# Nanobody substitutions against a Bacteroidales DUF2442 protein

The target is a DUF2442 domain-containing protein from Bacteroidales.

Target sequence: MTEDIDLICVTGVEYVKGYTMRLEFSNGKVKLVNFLPLLKGKLFEPLKDLRNFVQFGLTHWALEWYNGADFAPDYLYRNGVEA

Starting nanobody, numbered sequentially: QVQLVESGGGLVQPGGSLRLSCAASGFSLSDSSWKAVGWFRQAPGQGLEAVAAISVRSGNTYYADSVKGRFTISRDNSKNTLYLQMNSLRAEDTAVYYCAARERRSDPRRSGPLYWGQGTLVTVSS

Computed backbone of the complex, before any changes:
Amino acid sequence: MTEDIDLICVTGVEYVKGYTMRLEFSNGKVKLVNFLPLLKGKLFEPLKDLRNFVQFGLTHWALEWYNGADFAPDYLYRNGVEA
Amino acid sequence: QVQLVESGGGLVQPGGSLRLSCAASGFSLSDSSWKAVGWFRQAPGQGLEAVAAISVRSGNTYYADSVKGRFTISRDNSKNTLYLQMNSLRAEDTAVYYCAARERRSDPRRSGPLYWGQGTLVTVSS
């Protein structure tokens, strides 16, 4: 599997606790991502309410929420820590 | 306006080959404001599966394990066309194949829009 960041995809997601999710990536790596520091700006502010935060989906290998907020897989890969 | 038009699908016997084409207009396949271009497929009653992709910036490729070694993705920037060469075809390769392109957003946190073609049907049957 290449390390080309433009081709990386999220292939699995599991809610852990708080604002932390466990993400699987197309290169075989698994990372924990704490989303709280990433929830900046008007689009992401509603997700600081945990009732909204848990309403995520994995669509076309991208993580997104009901209000159109999403995260690029390469961004999550860079901001995650190896589990 | 961004458009992707697939062609080259059809009926082929197991073990045969097909070459799919995707003509792009409204953007250049070499424009690094685009992240990736590639092929997806959907078999009857199944979800969408990523088949192969090319990073616009680097030219590096991705292949699903199910097609690795049999399919080859390529692009011809002078014709602004993406190709999928499919060899050693199997019945399970039967699907509608879609060309897709992902635009890069200015906000690096977010995924860019994903644009789709209309699809071309590949049927592998004896």

All structures and outcomes here come from computational prediction rather than measurement.

## S55T/S58G

S55T/S58G is expected to reduce affinity. In the starting CDR2, Ser55 rests against target Leu7 and Ser58 hydrogen-bonds to target Asp4. Glycine has no hydroxyl to offer, which may matter, but the mutant cannot be placed reliably on the target.

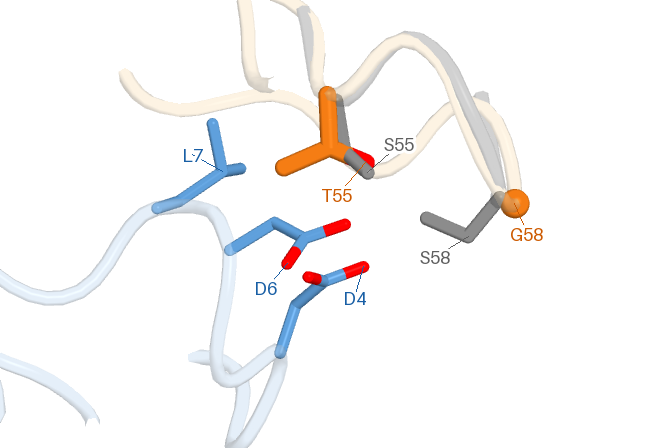
S55T/S58G overlaid on the starting pose, with old side chains gray, new ones orange, and target Asp4, Asp6 and Leu7 blue. Dashes in these pictures mark polar contacts in a single prediction; the description keeps to bonds found in a majority of the models.

## K35W/R109Y

Reduced affinity is expected for K35W/R109Y. Lys35 in CDR1 normally forms a salt bridge with target Asp74. Arg109 in CDR3 lies against target Phe44, Phe71 and Tyr75 while hydrogen-bonding to the backbone of Leu38 and Lys40. Neutral aromatics probably cannot reproduce those polar interactions, though the mutant's pose is uncertain.

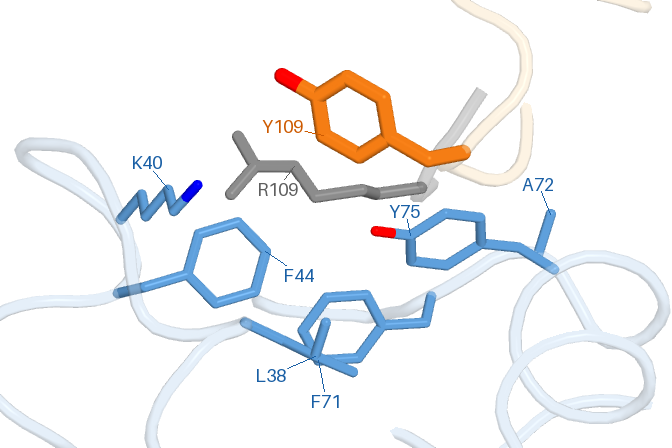
R109Y with target Leu38, Lys40, Phe44, Phe71 and Tyr75.

## N60G/R105P

N60G/R105P is expected to enhance affinity and becomes the incumbent. CDR2 gives up Asn60's hydrogen bond to target Asp4, which the glycine only grazes. Position 105 in CDR3 has no stable target contact before or after. The contacts do not explain the gain; altered loop conformation is one possibility.

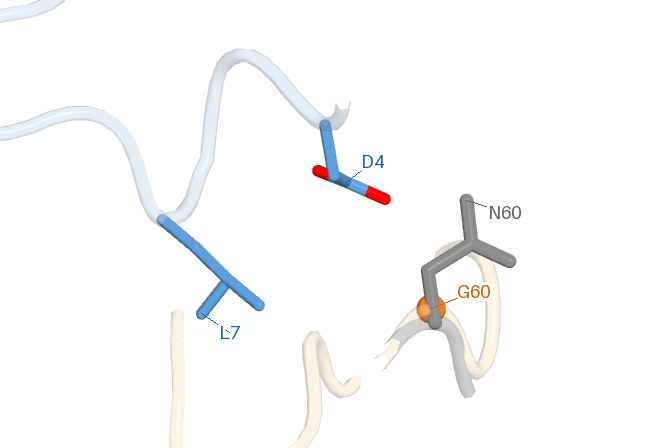
N60G beside target Asp4 and Leu7.

## S55G/R109H

With S55G/R109H, expected affinity is reduced. Binder Gly55 loses the serine's hydrogen bond to target Asp6. Binder His109 keeps target Tyr75 and a main-chain bond to Ala72, but seems too short to reach Leu38, Lys40, Phe44 and Phe71.

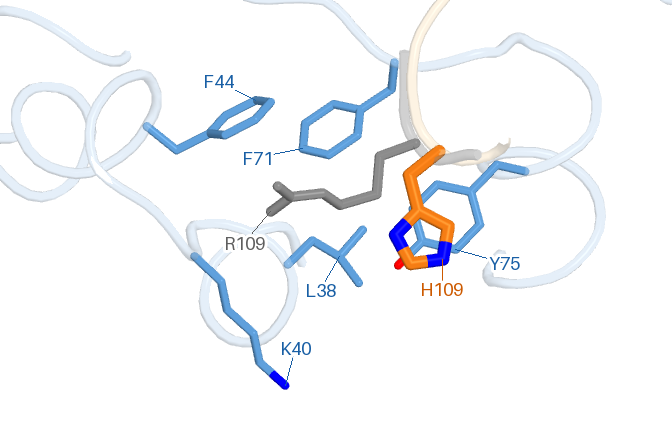
R109H with target Leu38, Lys40, Phe44, Phe71 and Tyr75.

## A53K/V56A

Enhanced affinity is expected from A53K/V56A, so both CDR2 substitutions carry forward. Where Ala53 only brushes target Leu7, lysine packs against it and hydrogen-bonds to target His60. Binder Arg57 also gains a salt bridge to target Asp6. Binder position 56 stays out of steady contact, so the lysine is the likelier contributor, although it is not tested alone here.

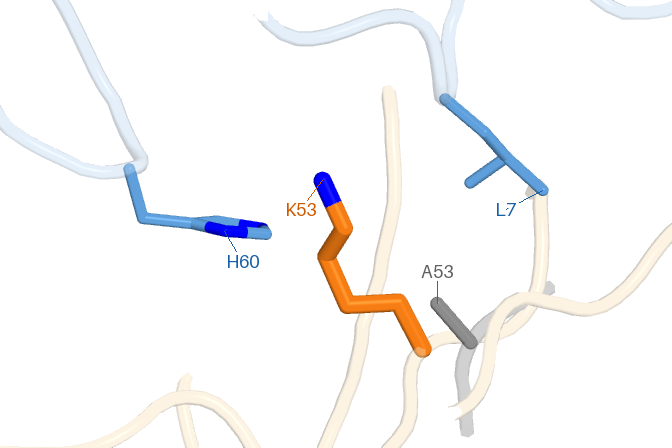
A53K beside target Leu7 and His60.

## R110G/S111D

R110G/S111D is expected to reduce affinity sharply. In CDR3, Arg110 packs against target Phe44, hydrogen-bonds to the Gly68 backbone and pairs with Asp70; glycine does none of this. Binder Asp111 loses the serine's bond to target Asp70 and sits near Asp74. Both substitutions plausibly spoil the charge match with this acidic surface.

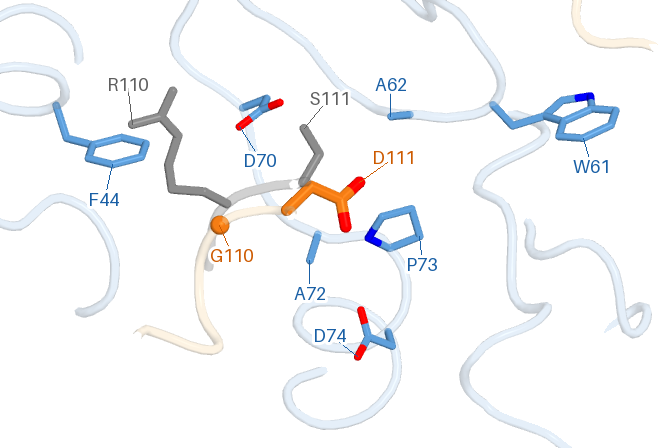
R110G/S111D with target Phe44, Asp70, Ala72 and Asp74.

## K35L/R110P

A large reduction in affinity is expected for K35L/R110P. The binder loses its cationic partners for target Asp74 and Asp70, and proline may also distort CDR3. No dependable pose emerges to show the new contacts.

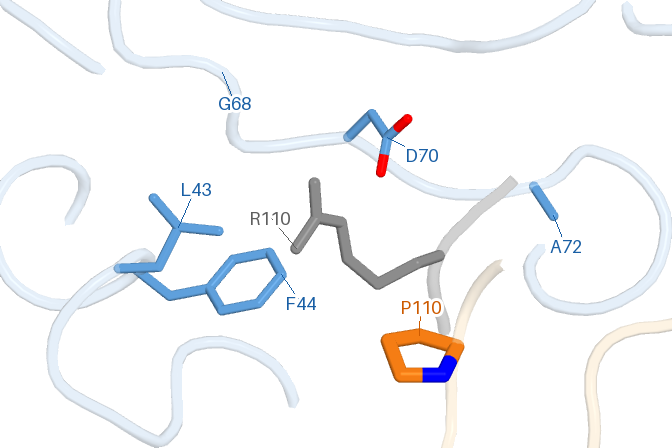
R110P overlaid on the incumbent's pose, near target Leu43, Phe44, Gly68 and Asp70.

## I54F/S111R

The I54F/S111R mutant is expected to have reduced affinity. Binder Arg111 adds salt bridges to target Glu64 and Asp70 and packing against Ala62, Ala72 and Pro73, while CDR2 position 54 still only skims target Leu7. However, binder Phe40 and Ala50 lose their packing against target His60, and binder Lys53 its hydrogen bond there, which may outweigh the gains.

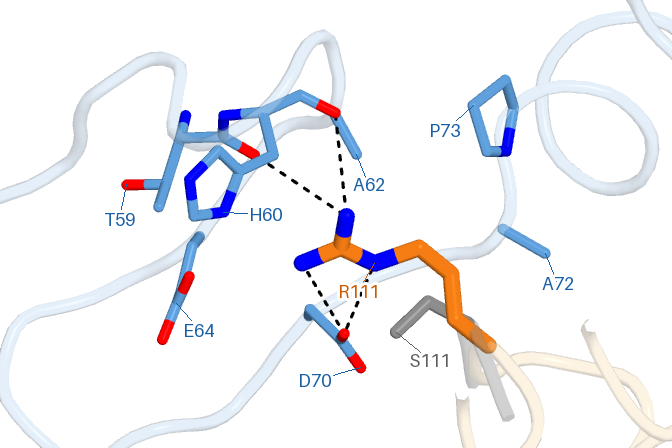
S111R with target His60, Ala62, Glu64, Asp70 and Pro73.

## S58K/R109I

S58K/R109I is expected to reduce affinity greatly. Binder Lys58 touches target Asp4 without the serine's hydrogen bond. Binder Ile109 retains target Phe71 and Tyr75 but loses Phe44 and the bonds to Leu38 and Lys40, suggesting that this site needs more than hydrophobic bulk.

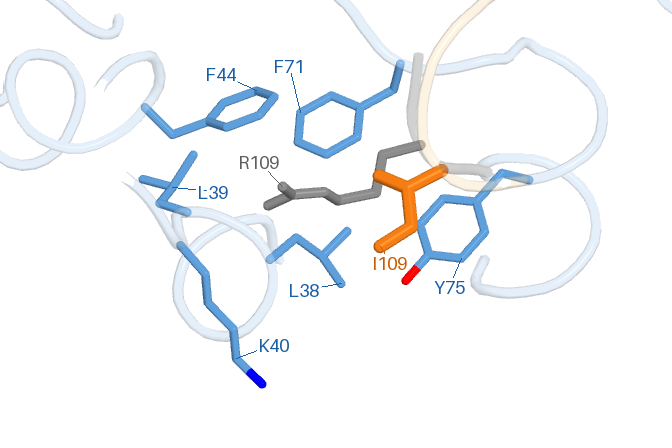
R109I with target Leu38, Lys40, Phe44, Phe71 and Tyr75.

## W34F/S111H

W34F/S111H, expected to enhance affinity, takes over as the incumbent. Binder His111 hydrogen-bonds through its backbone to target Asp70 and adds packing against Ala62, Ala72 and Pro73. Nearby, binder Lys53 trades its hydrogen bond to target His60 for contact with Trp61. CDR1 position 34 has no steady contact either way, so better filling by histidine is a plausible explanation.

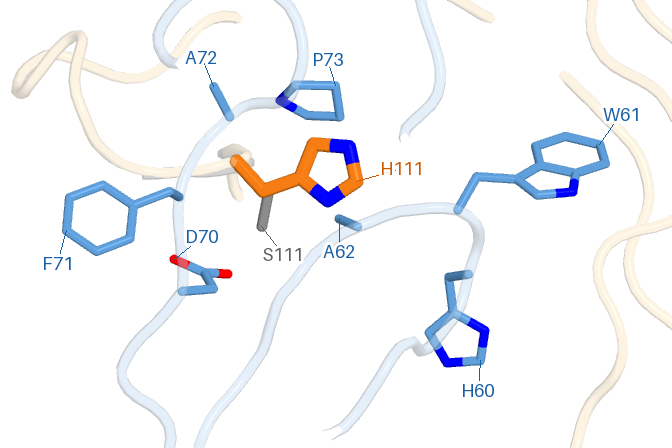
S111H with target Trp61, Ala62, Asp70, Ala72 and Pro73.

## R104L/R110Y

Expected affinity is much reduced by R104L/R110Y. These CDR3 arginines form salt bridges with target Asp6 and Asp70, respectively, which neither replacement can do. That is a likely cause, although the mutant has no trustworthy pose.

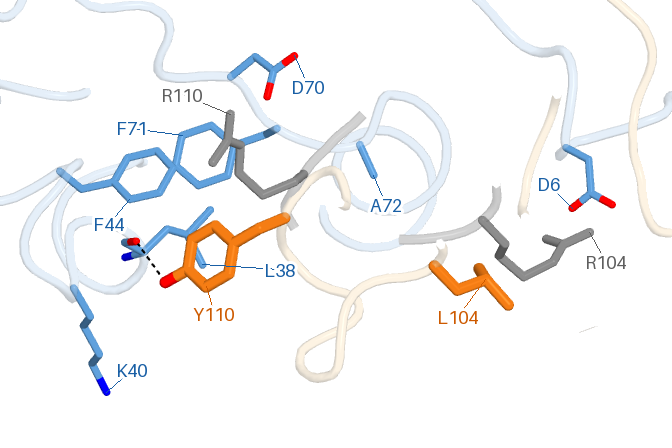
R104L/R110Y with target Asp6, Phe44 and Asp70.

## K35H/H111L

K35H/H111L is expected to reduce affinity substantially. Binder His35 hardly reaches target Asp6 or Asp74, and the salt bridge disappears. Binder Leu111 preserves most of the histidine's contacts, though not target Pro73, so losing the lysine may be the heavier cost.

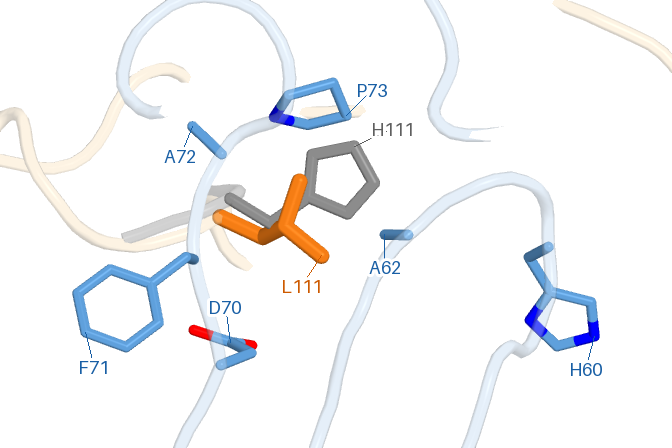
H111L with target Ala62, Asp70, Ala72 and Pro73.

## K53A/H111L

For K53A/H111L, the expectation is reduced affinity. Binder Ala53 loses the lysine's hydrogen bond to the target Leu7 backbone and its packing against Trp61, while binder Leu111 again misses target Pro73. The penalty is milder than for K35H/H111L, suggesting that K35H is more damaging than K53A.

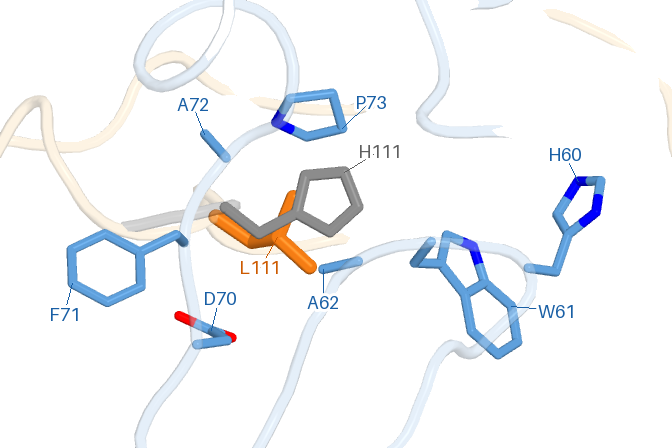
H111L with target Trp61, Ala62, Asp70, Ala72 and Pro73.

## S55W/R109V

A steep reduction in affinity is expected from S55W/R109V. Tryptophan may crowd the spot where binder Ser55 meets target Asp4 and Leu7, and valine cannot supply the arginine's side-chain hydrogen bonds. Without a reliable pose, both explanations remain tentative.

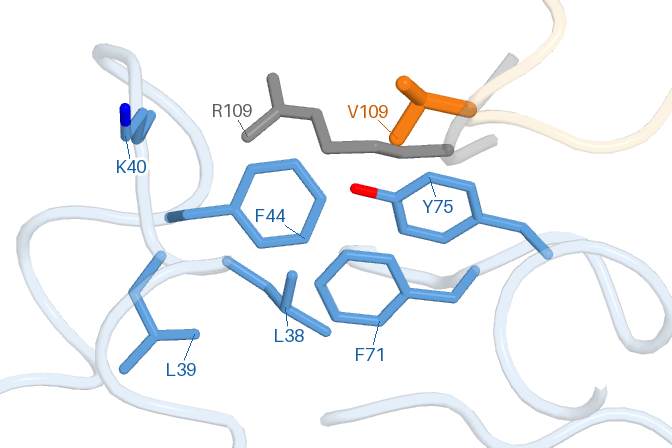
R109V with target Leu38, Lys40, Phe44, Phe71 and Tyr75.

## S55K/R104K

S55K/R104K is expected to reduce affinity strongly. Binder Lys55 forms a salt bridge with target Asp4, but binder Arg57 loses its own. Binder Lys104 keeps the arginine's charge yet no longer holds target Asp6, so reach and geometry probably matter too.

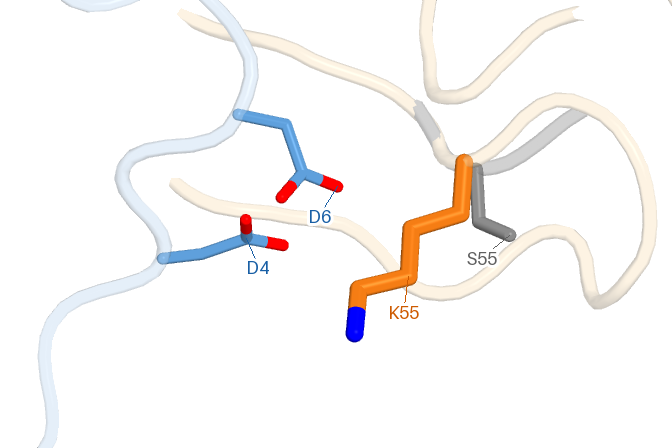
S55K near target Asp4 and Asp6, with the incumbent overlaid on the mutant's pose.

## K35S/H111S

With K35S/H111S, affinity is expected to be greatly reduced. Binder Ser35 still touches target Asp6 but lacks the bridge to Asp74. Binder Ser111 keeps the backbone bond to target Asp70 while giving up Ala62, Ala72 and Pro73. Either loss could contribute.

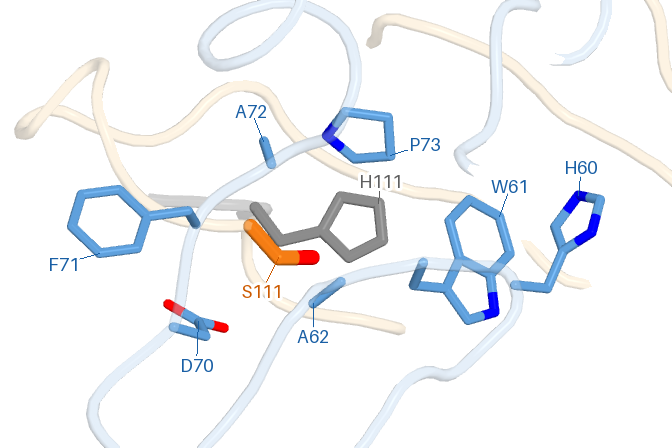
H111S with target Ala62, Asp70, Ala72 and Pro73.

## K53L/R110M

K53L/R110M is expected to reduce affinity severely. Binder Leu53 still packs against target Leu7, as binder Met110 does against target Leu43 and Phe44. Gone are the hydrogen bonds to the target's Leu7 and Gly68 backbones and the Asp70 salt bridge, suggesting that the charged tips supply something packing cannot.

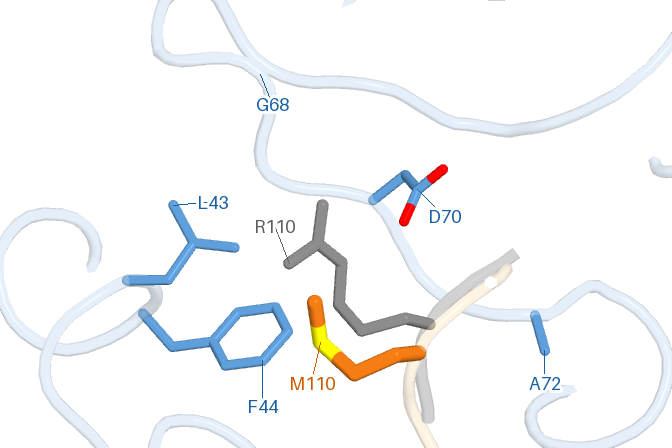
R110M with target Leu43, Phe44, Gly68 and Asp70.

## What this target wants from a binder

The best design carries W34F/A53K/V56A/N60G/R105P/S111H, which together are expected to enhance affinity greatly over the start. Its interface is predicted with confidence.

Final sequence: QVQLVESGGGLVQPGGSLRLSCAASGFSLSDSSFKAVGWFRQAPGQGLEAVAKISARSGGTYYADSVKGRFTISRDNSKNTLYLQMNSLRAEDTAVYYCAARERPSDPRRHGPLYWGQGTLVTVSS

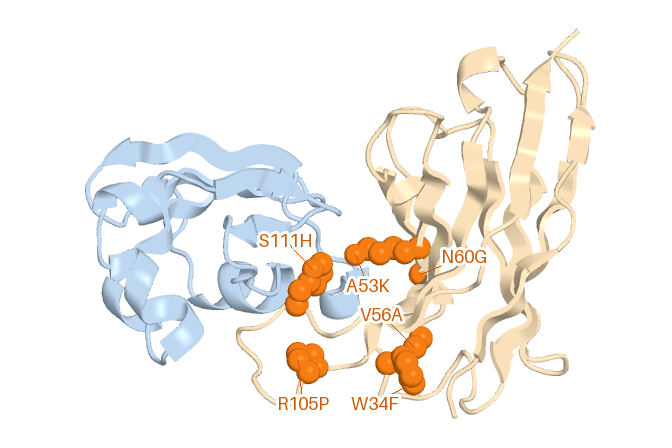
The final complex, with the target pale blue, the binder pale orange and substituted side chains as orange spheres.

The predictions favor long, positively charged binder side chains facing the target's aspartates: Lys35 at Asp74, Arg104 at Asp6, Arg110 at Asp70, and Arg57 at Asp4 and Asp6. They also favor binder Arg109 and Lys53, which combine packing against aromatic residues with hydrogen bonds to the target backbone.

Small hydroxyl side chains appear to suit binder positions 55 and 58, beside target Asp4, and histidine suits binder position 111, against target Ala62, Ala72 and Pro73. Framework Phe40, Leu48 and Ala50 provide a nonpolar surface for target His60 and Trp61.

The predictions argue against shortening or neutralizing those basic residues, enlarging the two serines, or placing an acid near target Asp74. An added salt bridge is not enough when neighboring contacts give way. Because every mutant carries paired substitutions, these preferences at individual positions remain inferences.